A nanobody against a DUF2922 domain, one mutant at a time

Let's begin with a single lysine on the target. It sits in a loop between a strand and a helix, and in the starting model the second binding loop of a nanobody lines up beside it, backbone to backbone. The target is a DUF2922 domain-containing protein from Schwartzia succinivorans. The binder is a nanobody, a single antibody domain with three binding loops: CDR1, CDR2 and CDR3.

The target chain: MTDTLKMTFNLEDGKTTSISLASPKESITAEEVKPVMENIITKEAILVKGQKAVSIKDAVVRTVEEHKLF
The starting nanobody: QVQLVESGGGLVQPGGSLRLSCAASGSISDLFSVGWYRQAPGEQRESVASMSILKPDTYADSVKGRFTISRDNAKNTVALQMNSLKPEDTAVYYCHALTFGPYGLEHYWGQGTQVTVSS

A model of the two together, with the target as the first chain:
Amino acid sequence: MTDTLKMTFNLEDGKTTSISLASPKESITAEEVKPVMENIITKEAILVKGQKAVSIKDAVVRTVEEHKLF
Amino acid sequence: QVQLVESGGGLVQPGGSLRLSCAASGSISDLFSVGWYRQAPGEQRESVASMSILKPDTYADSVKGRFTISRDNAKNTVALQMNSLKPEDTAVYYCHALTFGPYGLEHYWGQGTQVTVSS
């Protein structure tokens, strides 16, 4: 079973982009994620085709489980 | 830029304890992760303990149950409590931090503090 935290941002031009983090904390909360996403915006750590991230859109934890049949 | 300064190293006997401290020039609450590495002579630098906002705290197997990482936001420091010290814990200990920057995660290192456990 693998978990990935996907953090999605709005860009200046109205498009979106995402950053994914492998193996986040179990039971991670919005209160833990939002300040990190705001810090990413403040540090201007995202630049896509000249466009900066300007706001948070969402964050999801995606869980994938595989059952090997052979 | 983040500046990291370690303190608290020294000479102790086996079974003794030391508490290392790492002071940061910026707010440690803004760091993605912060932790401790160590390097013994002739060896590669290895992770000892780390804490992160979004990822689980980690400890090297060789220090689990003996070492505890903690942060003090009011003092803007990260500490490593080292109990039940062994000669194999002898190394230079470095504070390490990750922060976000324009080209991804940026690594910052302190200058290191020597820990010597007499054999």

Each chain is numbered straight through from its first residue, so these are not standard antibody numbers. Every structure here, and every verdict of better or worse, is computed from predicted complexes, not measured; whether any of these nanobodies really binds is unknown.

Our lysine is the target's K25. The binder's S52, I53 and L54, all in CDR2, form hydrogen bonds with it through their backbones. L54 also reaches into a greasy pocket of the target: M7, L21, I28, V33 and V36. Next to it, K55 lies on L21 and bonds to the backbone of A22. From CDR1, F32 covers L21; from CDR3, F100 covers V36, I40 and A45. This is our first parent sequence, and each mutant is compared with the parent of its moment.

1. The first swap is P to R at position 56, in CDR2, where the proline rests against the target's K25. Computed P to R at position 56 against the parent sequence: flat for binding, so the parent stays. In the model, R56 forms a salt bridge with the target's D3 and bonds to the backbones of S23 and P24, while K55 lets go of A22. A positive side chain suits an acidic neighbor, but the lost bond may offset the gain.

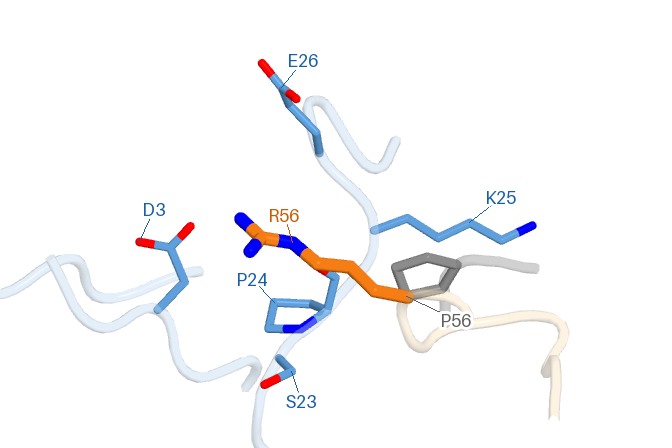
P to R at position 56, drawn with the target's D3, S23, P24, K25 and E26; the old side chain is gray, the new one orange and the target blue. Throughout, dashed lines are the polar contacts of just the one model drawn; the text goes by what most predictions agree on, which may be fewer bonds.

2. Now two swaps together: S to T at position 52 and F to R at position 100. S52 offers K25 a backbone bond, and F100 covers V36, I40 and A45. It is this pair that is being evaluated, and the result is predicted to be a much looser binder than the parent sequence, which we keep. The model can't place the mutant reliably, so there are no new contacts to read. One likely problem is a charged arginine where the target offers mostly greasy surface, though the pair doesn't separate the two swaps.

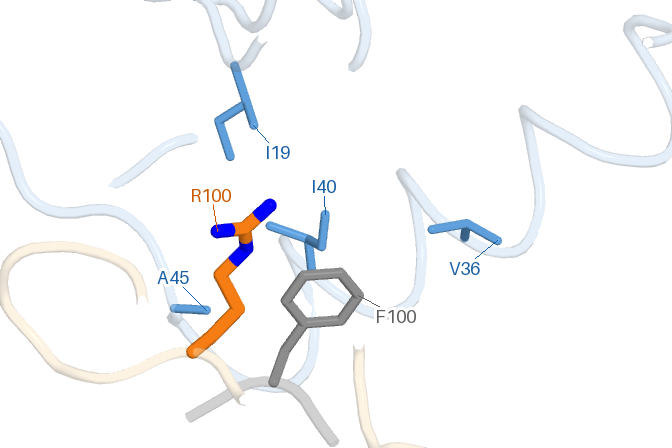
F to R at position 100, with the target's I19, V36, I40 and A45.

3. Next, F to A at position 32, in CDR1, taking away the ring that lies on the target's L21. By the model's reckoning, this mutant is a weaker binder than the parent sequence, and it is set aside. A32 makes no lasting contact. Elsewhere D30 finds a salt bridge with K43 and F100 touches I19, but S52 loses its bond to K25 and K55 loses both L21 and A22. Alanine is probably too small to replace the ring's greasy cover.

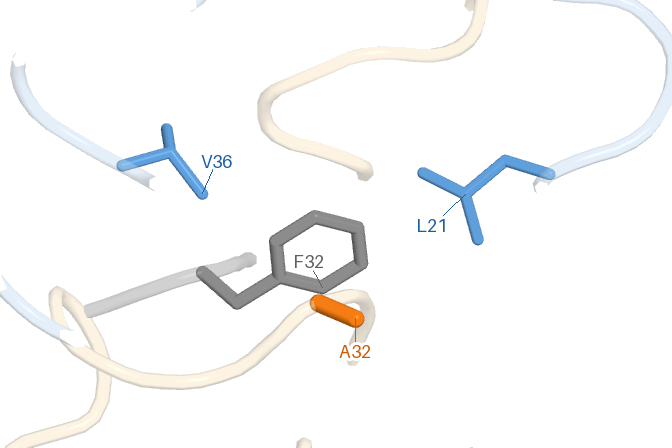
F to A at position 32, with the target's L21 and V36.

4. Three neighbors in CDR2 change at once: I to V at position 53, L to F at position 54 and K to A at position 55. I53 bonds to K25 and lies on E32 and V36; L54 fills the greasy pocket; K55 touches L21 and A22. Computed triple swap against the parent sequence: strongly negative for binding, and the parent stands. No trustworthy placement comes out, so the contacts can't say which swap does the harm. All three alter side chains that touch the target, and that may be reason enough.

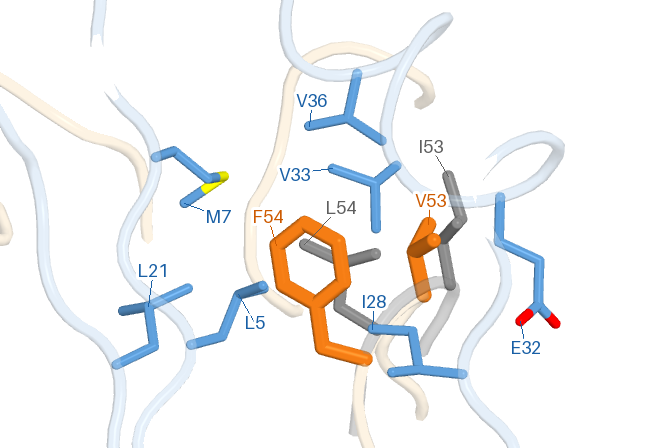
I to V at position 53 and L to F at position 54, with the target's L5, M7, L21, I28, E32, V33 and V36.

5. We move to CDR3, with Y to G at position 103, where the tyrosine has no lasting contact with the target. It is this swap that is being evaluated, and the resulting mutant is predicted to be a tighter binder than the parent sequence. It becomes the new parent. G103 now pairs backbone to backbone with the target's E44, G104 does the same with A45, and F32 reaches V36. Losing a bulky side chain probably lets the loop come close enough for its backbone to bond.

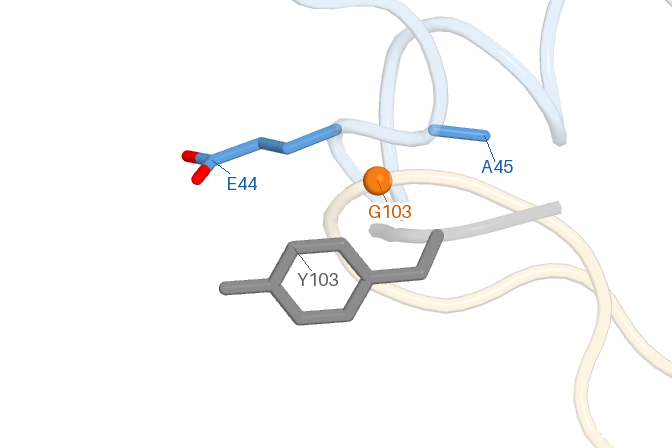
Y to G at position 103, with the target's E44 and A45.

6. On that parent, three swaps: D to Y at position 30, S to Q at position 52 and G to A at position 103. D30 and S52 give backbone bonds to N39 and K25, and G103 pairs with E44. By the model's reckoning, this mutant is a far weaker binder than the parent sequence, which carries on. Its pose is too uncertain to interpret. Each swap adds bulk beside a backbone bond, which may be the trouble, but blame can't be divided.

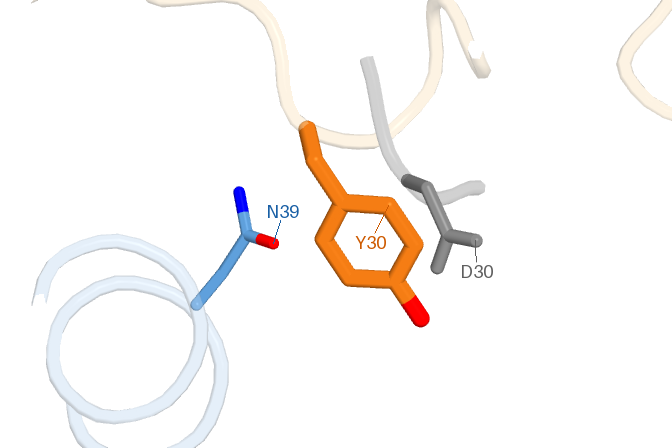
D to Y at position 30, with the target's N39.

7. Position 30 again, alone this time: D to E. The aspartate's backbone bonds to the target's N39. Computed D to E at position 30 against the parent sequence: flat for binding, and the parent is unchanged. E30 stays near N39 but no longer holds the bond. The charge is the same and the side chain only slightly longer, so a small effect is no surprise.

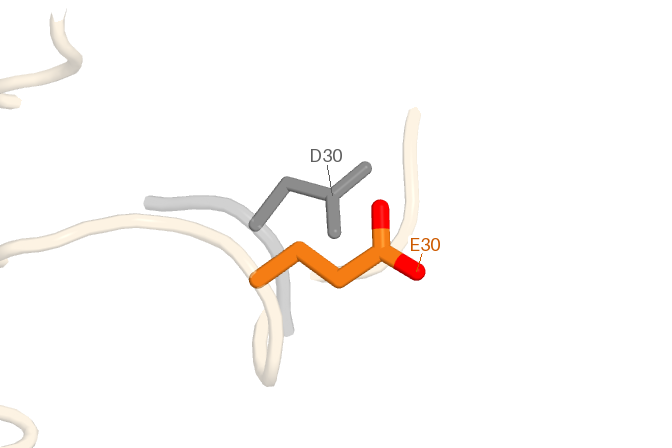
D to E at position 30, with no target residue close enough to be drawn.

8. Three swaps across two loops: F to D at position 32, L to M at position 54 and P to F at position 56. F32 lies on L21 and V36, L54 fills the pocket and P56 rests on K25. It is this trio that is being evaluated, and it is predicted to bind the target far more loosely than the parent sequence, which remains. The model settles on no dependable pose. A negative charge facing L21 and V36 is a likely contributor, though not a proven one.

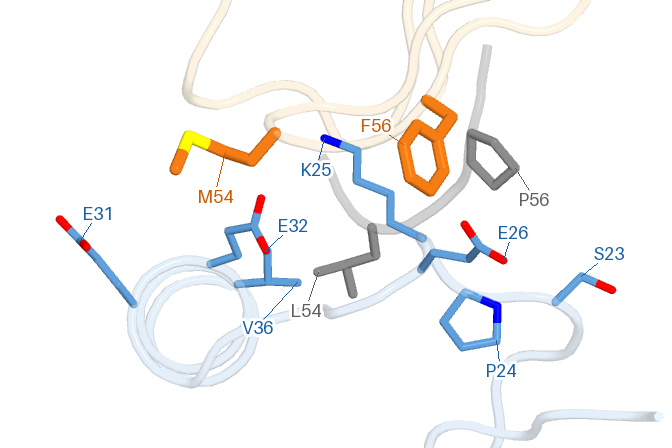
L to M at position 54 and P to F at position 56, laid onto the earlier design's pose, with the target's S23, P24, K25, E26, E31, E32 and V36.

9. Back to position 30, now D to Q, which removes the charge. The old contact is the same backbone bond to N39. By the model's reckoning, this mutant is as good a binder as the parent sequence, and the parent keeps its place. Q30, like E30 before it, hovers near N39 without a firm contact. Neither the charge nor the bond seems to matter much here.

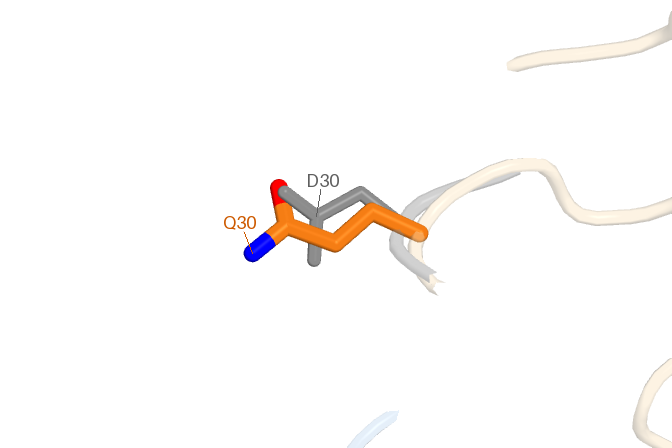
D to Q at position 30, with no target residue close enough to be drawn.

10. Two swaps side by side in CDR2: K to E at position 55 and P to H at position 56. K55 lies on L21 and its side chain bonds to the backbone of A22; P56 rests on K25. Computed pair against the parent sequence: strongly negative for binding, so neither swap is kept. The mutant has no reliable pose. Reversing the charge at position 55 may cost the contacts K55 made, but histidine arrives at the same time and could share the blame.

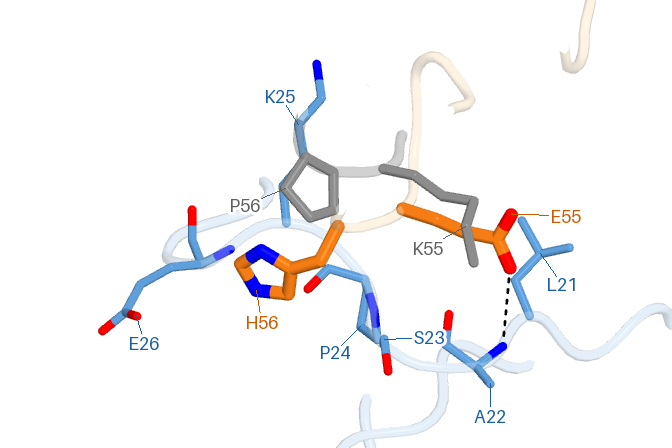
K to E at position 55 and P to H at position 56, with the target's L21, A22, S23, P24, K25 and E26.

11. A gentler change in CDR1: F to Y at position 32, where the phenylalanine covers L21 and V36. It is this swap that is being evaluated, and the mutant is predicted to bind the target about as tightly as the parent sequence, which stays. Y32 keeps V36 but gives up L21; F100 picks up N39, and D30 loses its bond there. Tyrosine is still aromatic, which probably preserves most of what the ring provides.

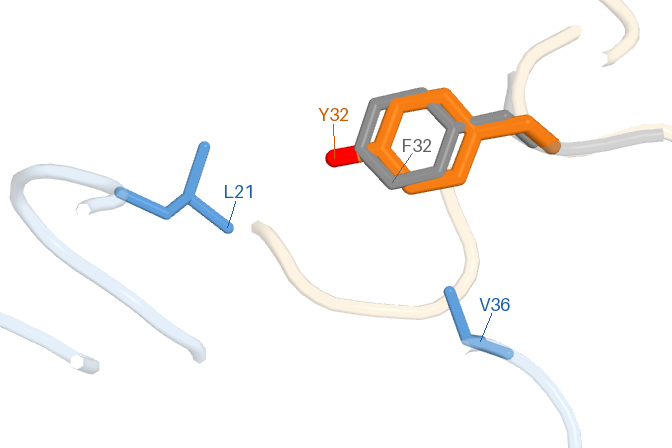
F to Y at position 32, with the target's L21 and V36.

12. Two swaps in CDR2: I to L at position 53 and K to M at position 55. I53 bonds to K25 through its backbone and lies on V36; K55 touches L21 and A22. By the model's reckoning, this mutant is a stronger binder than the parent sequence, and both swaps carry forward. L53 repeats the contacts of I53. M55 only skims A22, S23, P24 and K25, P56 now touches P24, and D30 loses N39. Trading a charged side chain for a greasy one may help near L21, but the contacts don't really explain the gain, and the pair shares the credit.

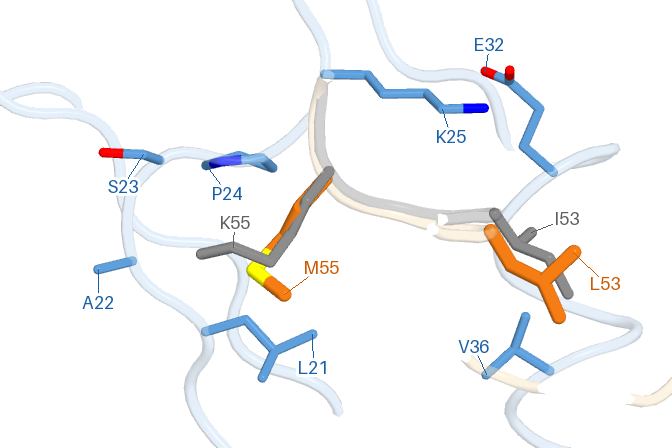
I to L at position 53 and K to M at position 55, with the target's L21, A22, S23, P24, K25, E32 and V36.

13. In CDR3, G to A at position 101, a residue that lies loosely near K43, E44 and A45. Computed G to A at position 101 against the parent sequence: flat for binding, and the parent holds. A101 sits near the same three residues, while F32 loses L21 and P56 loses P24. One extra methyl group is a small change, and the spot seems to tolerate it.

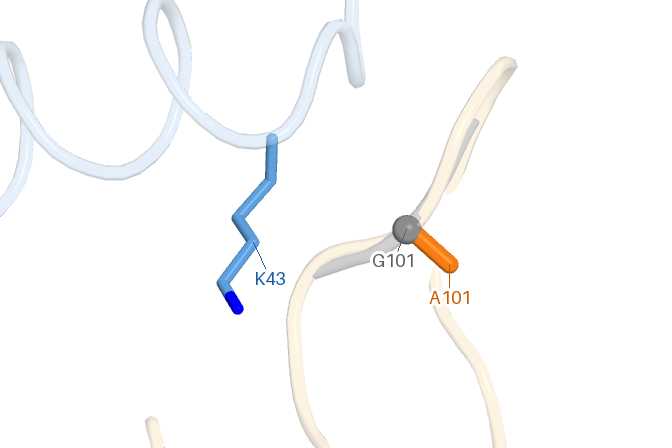
G to A at position 101, with the target's K43.

14. The same swap returns with company: S to Q at position 33, P to R at position 56 and G to A at position 101. S33 has no lasting contact, P56 lies on P24 and K25, and G101 is loosely placed as before. It is this trio that is being evaluated, and the mutant is predicted to be a tighter binder than the parent sequence. All three swaps carry forward. R56 bonds to the backbones of S23 and P24, L54 adds L5 and M55 settles on L21; Q33 and A101 add nothing clear. Arginine's new polar contacts are a plausible source of the gain, but on earlier parents this swap and G to A each came out flat alone, so the credit stays shared.

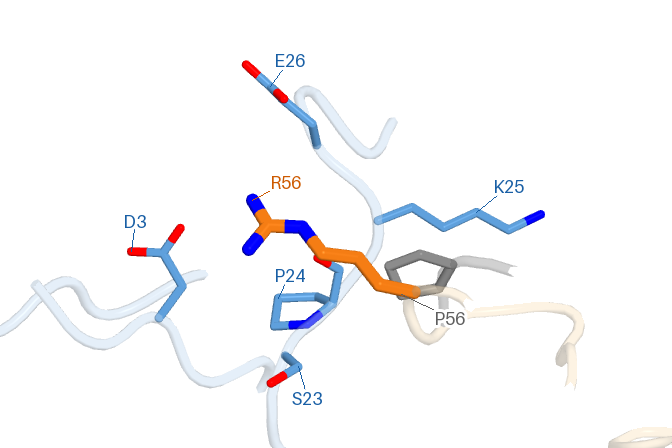
P to R at position 56, with the target's D3, S23, P24, K25 and E26.

15. Three swaps on the new parent: F to I at position 32, L to I at position 53 and R to K at position 56. F32 covers L21 and V36, L53 holds K25 and V36, and R56 bonds to S23 and P24. By the model's reckoning, this mutant is a far weaker binder than the parent sequence, which is retained. I53 keeps its contacts, and K56 still pairs with S23 and lies on P24, but I32 touches nothing lastingly. The missing aromatic ring is the clearest loss, though the trio doesn't isolate it.

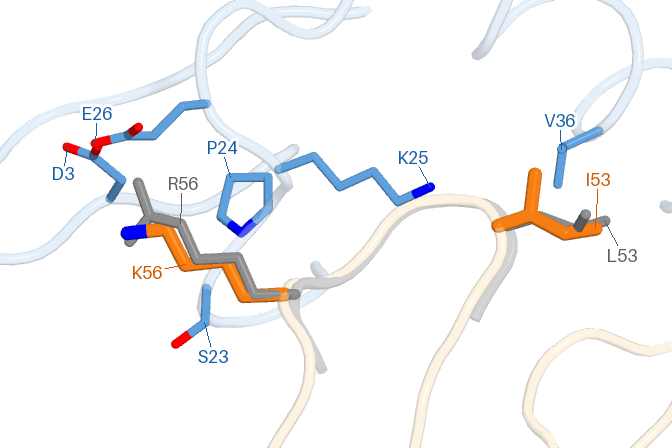
L to I at position 53 and R to K at position 56, with the target's D3, S23, P24, K25, E26 and V36.

16. Finally, L to F at position 54, alone. L54 lies on L5, M7, L21, I28, V33 and V36 and pairs with K25. Computed L to F at position 54 against the parent sequence: strongly negative for binding, and the parent remains. Yet F54 keeps every one of those contacts. R56 gains P24 and F32 loses V36, which hardly accounts for so large a drop. Perhaps the bulkier ring fits the pocket poorly, but the contacts alone don't show it.

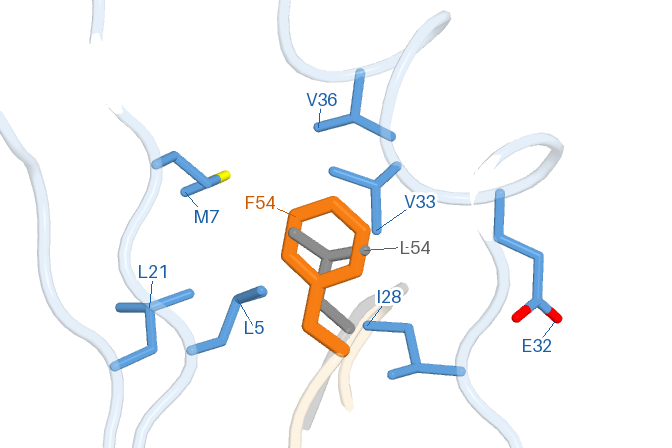
L to F at position 54, with the target's L5, M7, L21, I28, E32, V33 and V36.

So the overall best is the mutant from trial 14, predicted to be a far stronger binder than the starting nanobody. It carries Q33, L53, M55, R56, A101 and G103.

The best design: QVQLVESGGGLVQPGGSLRLSCAASGSISDLFQVGWYRQAPGEQRESVASMSLLMRDTYADSVKGRFTISRDNAKNTVALQMNSLKPEDTAVYYCHALTFAPGGLEHYWGQGTQVTVSS

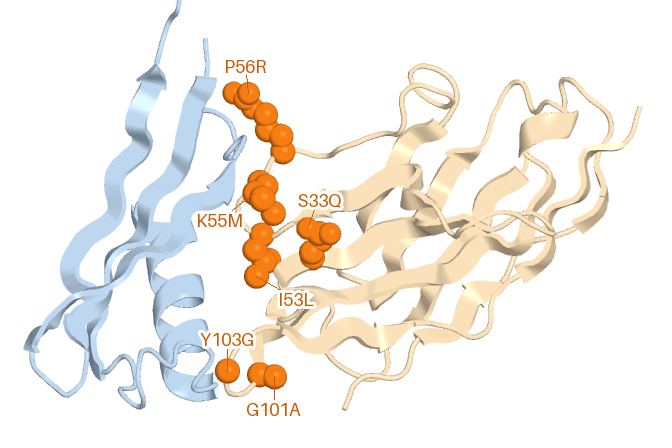
The whole final complex, with the target pale blue, the binder pale orange and the side chains that differ from the start as orange spheres.

What does this target want from a binder? The predictions favor a greasy center with backbone bonds around it. At position 54 they favor leucine, in the pocket formed by the target's L5, M7, L21, I28, V33 and V36; phenylalanine fails there even alone. At position 32 they favor an aromatic ring over L21 and V36: tyrosine holds level, alanine loses, and aspartate and isoleucine appear only in losing trios. At position 100, phenylalanine suits V36, I40 and A45, and arginine is best avoided, though it was tried only alongside another swap.

At position 103, glycine is the clearest single gain, letting CDR3 pair with E44 and A45; alanine there is doubtful, seen only in a losing trio. Leucine at 53 and methionine at 55 are favored as a pair, and glutamate or alanine at 55 appears only in losing combinations. Arginine at 56 is harmless alone and part of a winning trio, while phenylalanine, histidine and lysine there all come with losing company. S52 is worth leaving in place to bond with K25, since both mutants that change it do badly, again in combination. Position 30 is forgiving of glutamate and glutamine, and 101 accepts alanine. The predictions, then, favor protecting the greasy center first and letting the loop backbones come close.